Mutating a minibinder against the flagellar chaperone FliS

The target was the flagellar secretion chaperone FliS from Desulfoluna.

Target sequence: MTPMTYSAYAASAAREDLPQDRILVMLYEGAIKFIHLAVRGIDEKRPALKGEYISKVLAILTELSAALDMERGGEIAENLAALYDYMVRRLTEANIKNDTAALREVETLIVSLKEGFAEASRIRRQSSVRQPEKPRESCGVCVAI

Starting minibinder: MARRRKYSREELIAIARFLIRAVVNAERYVERQGLSPEARREYRAPLREMRRRLERYLRRLEQ

In silico complex, binder last:
Amino acid sequence: MTPMTYSAYAASAAREDLPQDRILVMLYEGAIKFIHLAVRGIDEKRPALKGEYISKVLAILTELSAALDMERGGEIAENLAALYDYMVRRLTEANIKNDTAALREVETLIVSLKEGFAEASRIRRQSSVRQPEKPRESCGVCVAI
Amino acid sequence: MARRRKYSREELIAIARFLIRAVVNAERYVERQGLSPEARREYRAPLREMRRRLERYLRRLEQ
Repeated sequence: MTPMTYSAYAASAAREDLPQDRILVMLYEGAIKFIHLAVRGIDEKRPALKGEYISKVLAILTELSAALDMERGGEIAENLAALYDYMVRRLTEANIKNDTAALREVETLIVSLKEGFAEASRIRRQSSVRQPEKPRESCGVCVAI
Repeated sequence: MARRRKYSREELIAIARFLIRAVVNAERYVERQGLSPEARREYRAPLREMRRRLERYLRRLEQ
């Protein structure tokens, strides 16, 4: 696999000031773009292109699943792990069956995930301006790149 | 490379709400596909359990 977009995300993550939740949003955005390209590969009857981009999405989801801190993450980490596993299964089936509707379903899930972490990032920035609140509970969501 | 991040209660509420949205959308998709009994057990039941767990969690956070 020759992940040009993955290399760009890896380079961004190597920078010391990139926040983890921003890295996570960027990975979700990349996965969404790869799903669009996979749908295009099916529509244009280019199975090698479809397979390439579905493999890139699977790689992102596998890395995100591996990065979860299941000991500290509580229910959020458990539910994210289950949802990533669900998406991997759906993508694998969609690849075999050339099922663009299933690809769009996974895209919708990833959009919702992206929006949740983007909103959490907005809340953090607002709290930094007004006055930081002490965290009451930790989430073990962790991005390894 | 990986950074661990602690989220505030308000941040966790937001994440949980969007996770619930994702699971609800997946449930609707699975229901629309006219599932066989096997697919209903394999996909719908785990999604419903995920939603119930997330809803209980959200209620605890909001108390």

All structures and outcomes here were predicted by computer, and none was tested experimentally.

The first design was A16L+A22S+E42D. In the binder's first helix, Ala16 had no steady contact and Ala22 touched the target's Leu109; in its second, Glu42 formed a salt bridge with the target's Arg89. The prediction left the starting design, the running best, as the better binder. Leu16 reached the target's Ile76 and Ser22 added hydrogen bonds to its Ser112 and Leu109 backbone, but the shorter Asp42 hardly reached Arg89. Losing that bridge may have outweighed the gains.

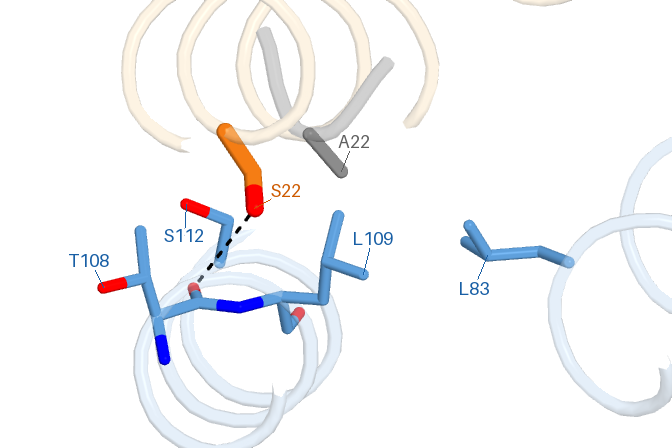
A22S near the target's Leu109 and Ser112, with the old side chain gray, the new one orange and target residues blue. These views use one predicted model apiece and draw its polar contacts as dashes; the description keeps to bonds found in a majority of the models.

Y7P+A22L changed Tyr7, which lay in the binder's opening loop against the target's Phe117, and Ala22 beside the target's Leu109. It was expected to weaken binding greatly. No reliable complex emerged; proline may have sacrificed aromatic packing, or leucine may have crowded a tight site.

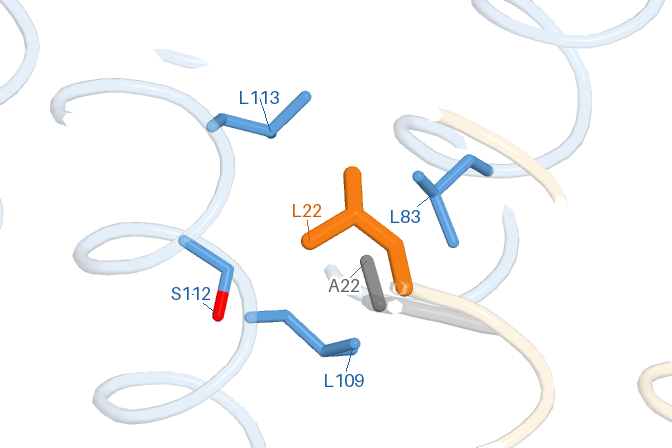
A22L beside the target's Leu109 and Leu113.

I15F+F18A altered two first-helix residues: Ile15 touched the target's Phe117 and Ala120, and Phe18 its Glu115, Gly116 and Glu119. Against the running best, it likely lost on binding by a wide margin. The binder could not be placed confidently. A rigid ring may have fitted poorly at position 15, but the two effects were inseparable.

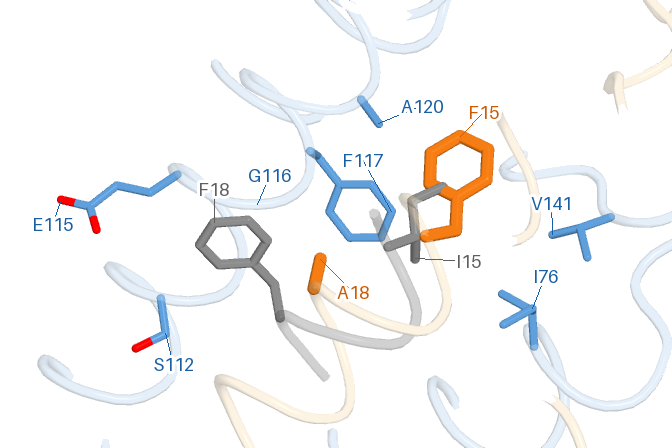
I15F+F18A with the target's Gly116, Phe117 and Ala120.

R53F replaced a second-helix arginine that paired with the target's Glu78. The variant's affinity was estimated to be lower than that of the running best. Phe53 only grazed the target's Asn79, and new packing between binder Tyr7 and target Arg124 apparently could not make up for the salt bridge.

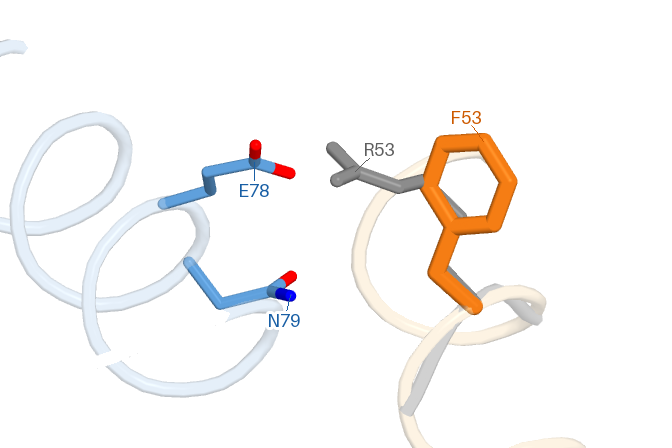
R53F near the target's Glu78 and Asn79.

R3V+R4E+F18M changed Phe18, on the target's Glu115, Gly116 and Glu119, and two loop arginines. Arg3 made a backbone hydrogen bond to the target's Gln20, while Arg4 paired with its Asp69, near its Arg72. The combination pushed predicted binding sharply downward. No dependable pose remained to explain this, though reversing the charge beside Asp69 was one plausible cost.

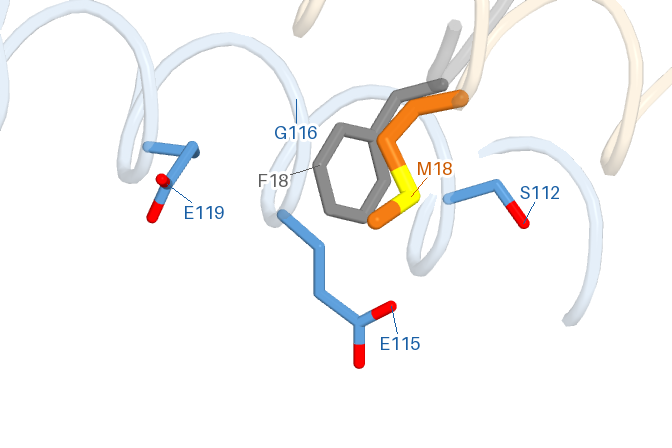
F18M facing the target's Glu115, Gly116 and Glu119.

M50F replaced a second-helix methionine resting on the target's Ala82 and Leu83. With this mutation, the running best was predicted to remain much the better binder. The complex became uncertain, perhaps because a flexible methionine could settle where a broad ring could not.

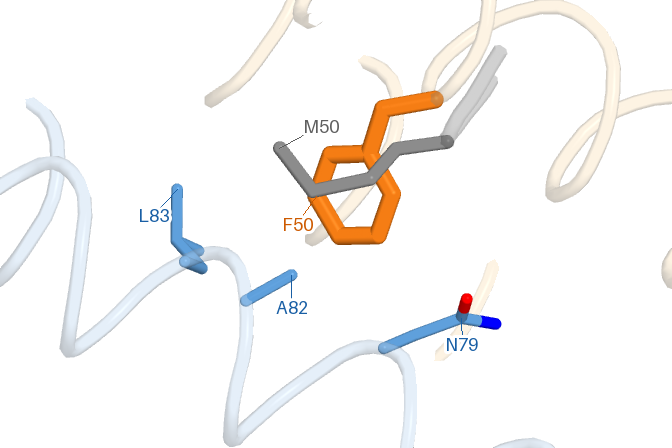
M50F beside the target's Ala82 and Leu83.

Y57P changed a second-helix tyrosine lying against the target's Glu75 and Ile76. It was expected to weaken binding severely. No trustworthy pose was found. Proline removed the ring and, lacking a backbone NH, probably disrupted the helix too.

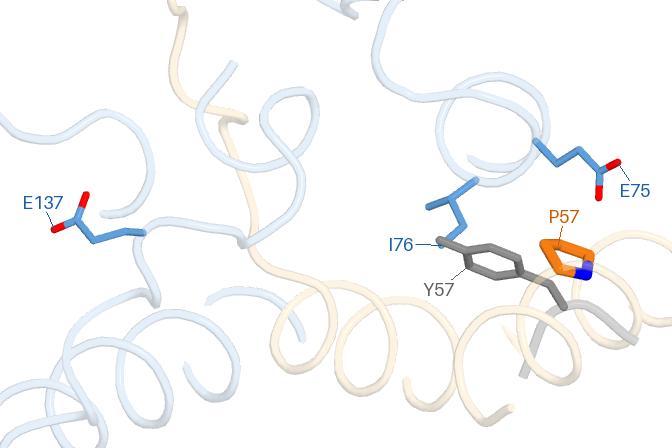
Y57P near the target's Glu75 and Ile76.

Y7V+L47S changed loop residue Tyr7, on the target's Phe117, and second-helix Leu47, on its Tyr86. Against the running best, the pair likely lost heavily on binding. The binder's placement was unreliable. Both mutations shrank a packing side chain, so either could have been responsible.

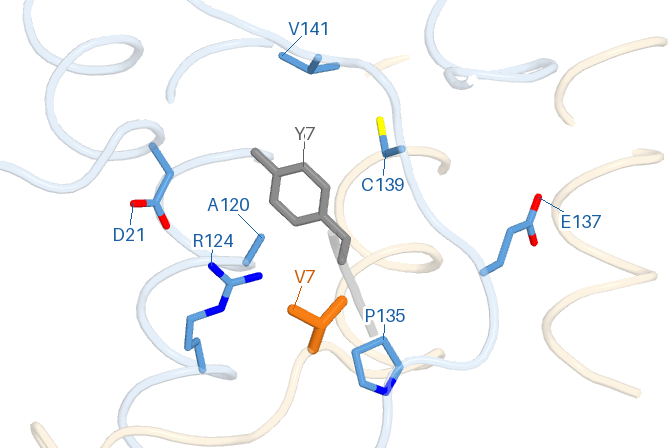
Y7V laid onto the earlier design's pose, near the target's Ala120 and Arg124.

A26M lengthened a first-helix alanine that touched the target's Tyr86 and Leu109. Its estimated affinity was lower than the running best's. Met26 kept both contacts and added the target's Glu105, so the contacts did not explain the loss; the site may have been too snug.

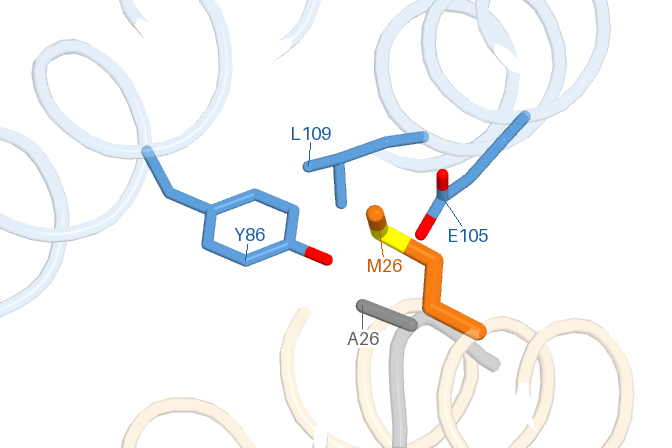
A26M among the target's Tyr86, Glu105 and Leu109.

A16P changed a first-helix alanine with no steady target contact. It drove predicted binding steeply downward. No confident complex formed, probably because proline distorted the helix that held the neighboring contact residues in place.

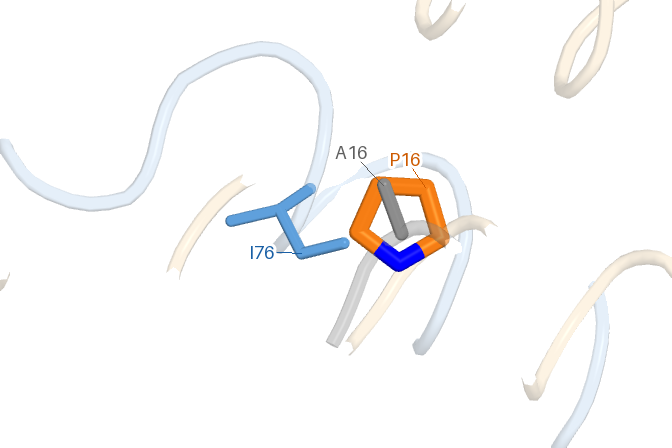
A16P near the target's Ile76.

F18G, alone this time, removed the binder's ring from the target's Glu115, Gly116 and Glu119. The running best was predicted to be far outperformed, and this design replaced it. Gly18 only brushed the target's Ser112, Leu113 and Gly116. Binder Ala2 and Arg4 gained contact with the target's Cys142, and Lys6 with its Arg136, while the Tyr7–Phe117 and Arg60–Glu75 binder–target contacts disappeared. Removing bulk opposite Gly116 may have let the helices sit closer. If so, the earlier F18A and F18M designs either suffered from their accompanying mutations or still left too much side chain there.

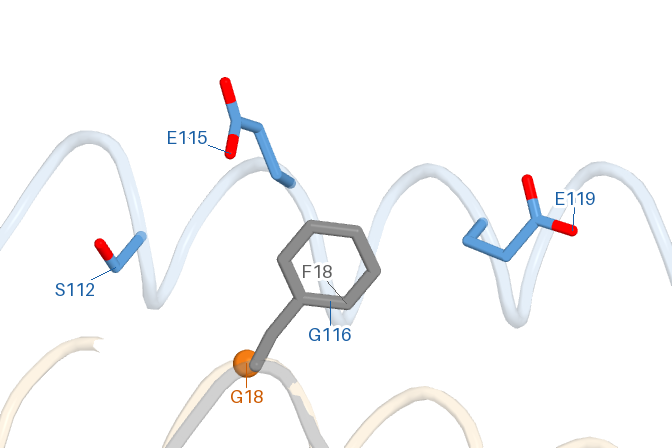
F18G opposite the target's Ser112, Glu115, Gly116 and Glu119.

S8T+P46E changed loop residue Ser8, which grazed the target's Pro135 and Arg136, and second-helix Pro46, which had no steady contact. The pair was expected to improve binding and became the running best. Thr8 made no lasting contact, while Glu46 formed a salt bridge with the target's Arg89, despite lying near its Asp85. Binder Asn25 gained a hydrogen bond to the target's Ser112, Tyr43 packed against its Glu93 and Arg60 rejoined its Glu75, though the opening loop lost its Gln20 and Cys142 contacts. The new bridge and a proline-free helix may both have helped, but neither mutation was tried alone.

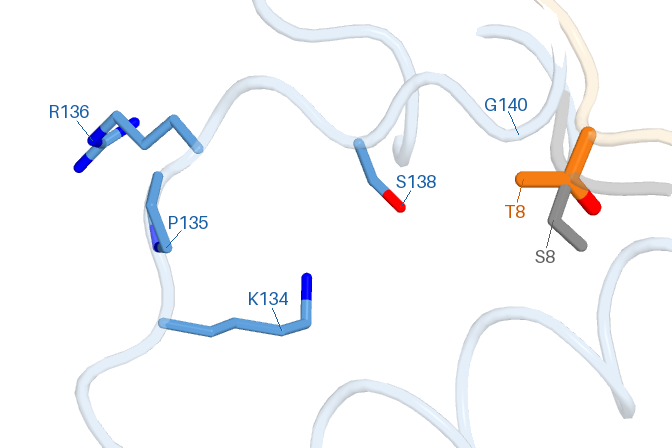
S8T near the target's Pro135 and Arg136.

K6G+E10A+N25E came next. In the loop, Lys6 skimmed the target's Arg124 and Ser138; in the first helix, Glu10 touched its Ile123, and Asn25 touched its Thr108 and hydrogen-bonded to its Ser112. Against the running best, the trio likely won on binding and was carried forward. Gly6 still skimmed Arg124, Ala10 kept Ile123, and Glu25 kept Thr108 without the hydrogen bond. Binder Tyr7 gained packing on the target's Arg124, and Tyr29 a hydrogen bond to its Thr108. A subtle reseating may have helped, with no single mutation identifiable as the cause.

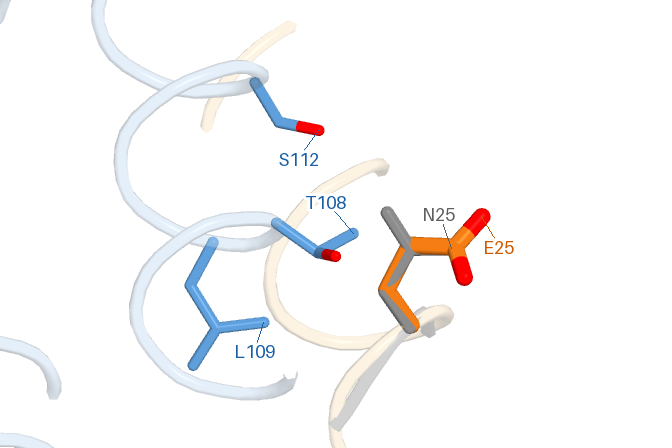
N25E beside the target's Thr108, Leu109 and Ser112.

A22S+Y29V changed two first-helix residues. Ala22 touched the target's Leu109 and Leu113, while Tyr29 covered its Arg104, Glu105 and Thr108, hydrogen-bonding to the last. The variant's affinity was estimated to fall below the running best's. Ser22 hydrogen-bonded to the Leu109 backbone but lost Leu113, and Val29 kept only Glu105. Although binder Glu25 gained contact with Leu109, the lost packing probably mattered more.

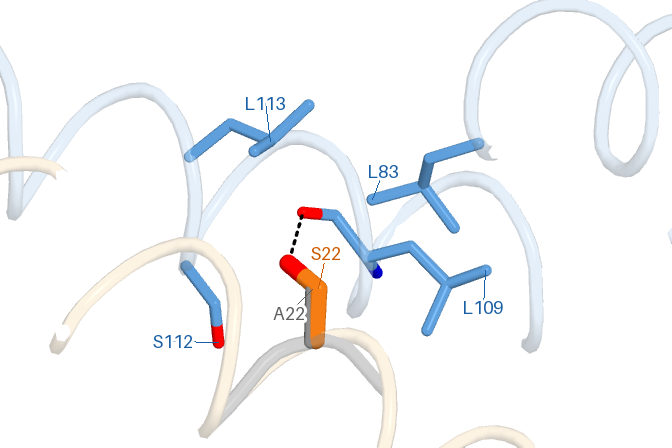
A22S near the target's Leu109, Ser112 and Leu113.

R9T+L19K+L54V changed first-helix Arg9, which had no steady contact, first-helix Leu19, on the target's Asn79, Leu80 and Leu113, and second-helix Leu54, also on Asn79. It moved predicted binding downward. Thr9 stayed clear of the target, Lys19 hydrogen-bonded to the Asn79 backbone and traded the target's Leu113 for Leu83, and Val54 scarcely reached Asn79. Binder Tyr29 also lost its hydrogen bond to the target's Thr108. Placing a charge among leucines was a likely cost, as was shortening position 54.

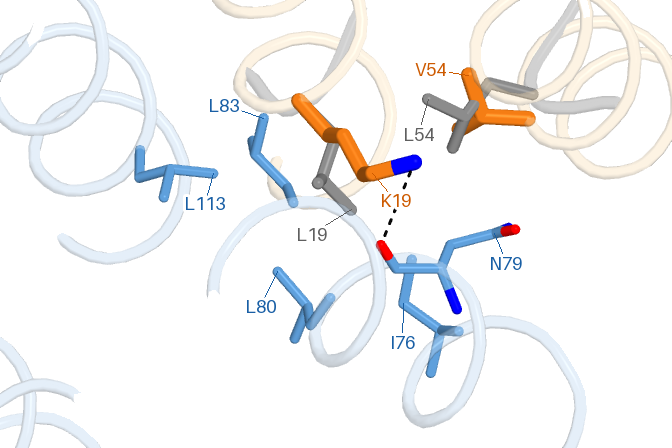
L19K+L54V with the target's Asn79, Leu80, Leu83 and Leu113.

Y29T+Q33V+Y57F changed three binder residues. Tyr29 covered the target's Arg104, Glu105 and Thr108; Gln33, in the connecting loop, hydrogen-bonded to its Arg90 and Glu105 and touched Ala101; Tyr57 lay on its Glu75 and Ile76. The running best was predicted to stay by far the better binder. Thr29 retained only Glu105 and Val33 lost both hydrogen bonds, whereas Phe57 preserved its packing. Binder Leu19 shifted from the target's Asn79 to Ile76. The damage probably came from positions 29 and 33.

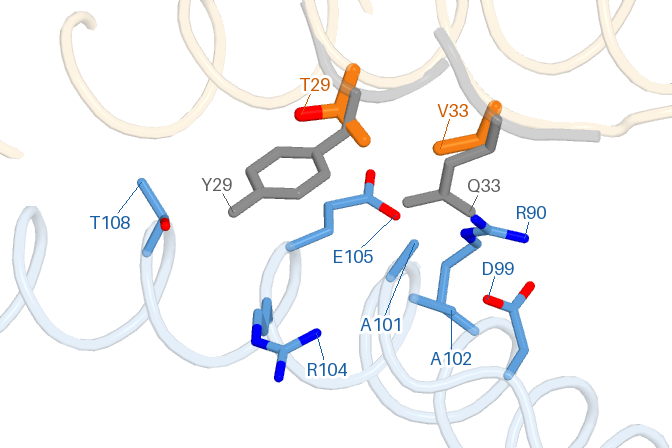
Y29T+Q33V near the target's Arg90, Ala101, Glu105 and Thr108.

R9Q replaced a first-helix arginine with no steady target contact. It was expected to leave binding about as it was, so the running best stood. Gln9 made no lasting contact either, suggesting that this position contributed little.

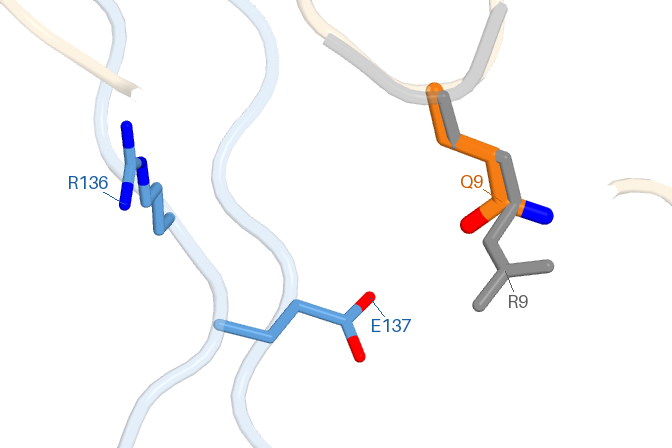
R9Q with the target's Arg136 and Glu137.

The best design overall carried K6G+S8T+E10A+F18G+N25E+P46E. It was predicted to bind far better than the starting design, with a confidently modelled interface.

Final sequence: MARRRGYTRAELIAIARGLIRAVVEAERYVERQGLSPEARREYRAELREMRRRLERYLRRLEQ

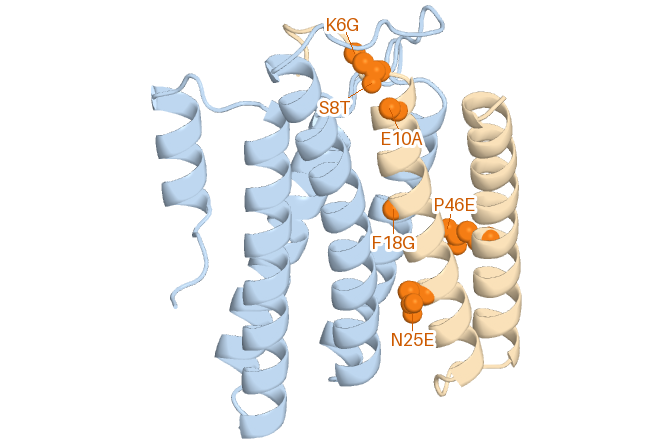
The final complex, with the target pale blue, the binder pale orange and side chains that differ from the start as orange spheres.

The predictions favored two intact helices with closely fitted side chains. Small binder residues suited position 18, with glycine opposite the target's Gly116, and positions 22 and 26, with alanine against its Leu109. Nonpolar Ile15, Leu19, Leu47 and Met50 covered the target's Phe117, Leu80, Tyr86 and Leu83, respectively. The binder's tyrosines added broad contacts: Tyr7 on the target's Phe117, Tyr29 on Thr108, Tyr43 on Tyr86 and Tyr57 on Ile76.

Around this core, the predictions favored complementary polar groups: binder Glu11 and Glu46 for the target's Arg124 and Arg89, binder Arg21 and Arg60 for its Glu115 and Glu75, and binder Gln33 for its Arg90 and Glu105. Arginine also did better than phenylalanine at position 53. Single mutations argued against helical prolines at 16 and 57, bulk at 18 and 26, and a ring at 50. Less certainly, since these came in combinations, the predictions disfavored enlarging Ile15 or Ala22, shrinking Tyr7 or Tyr29, and putting a charge at 19.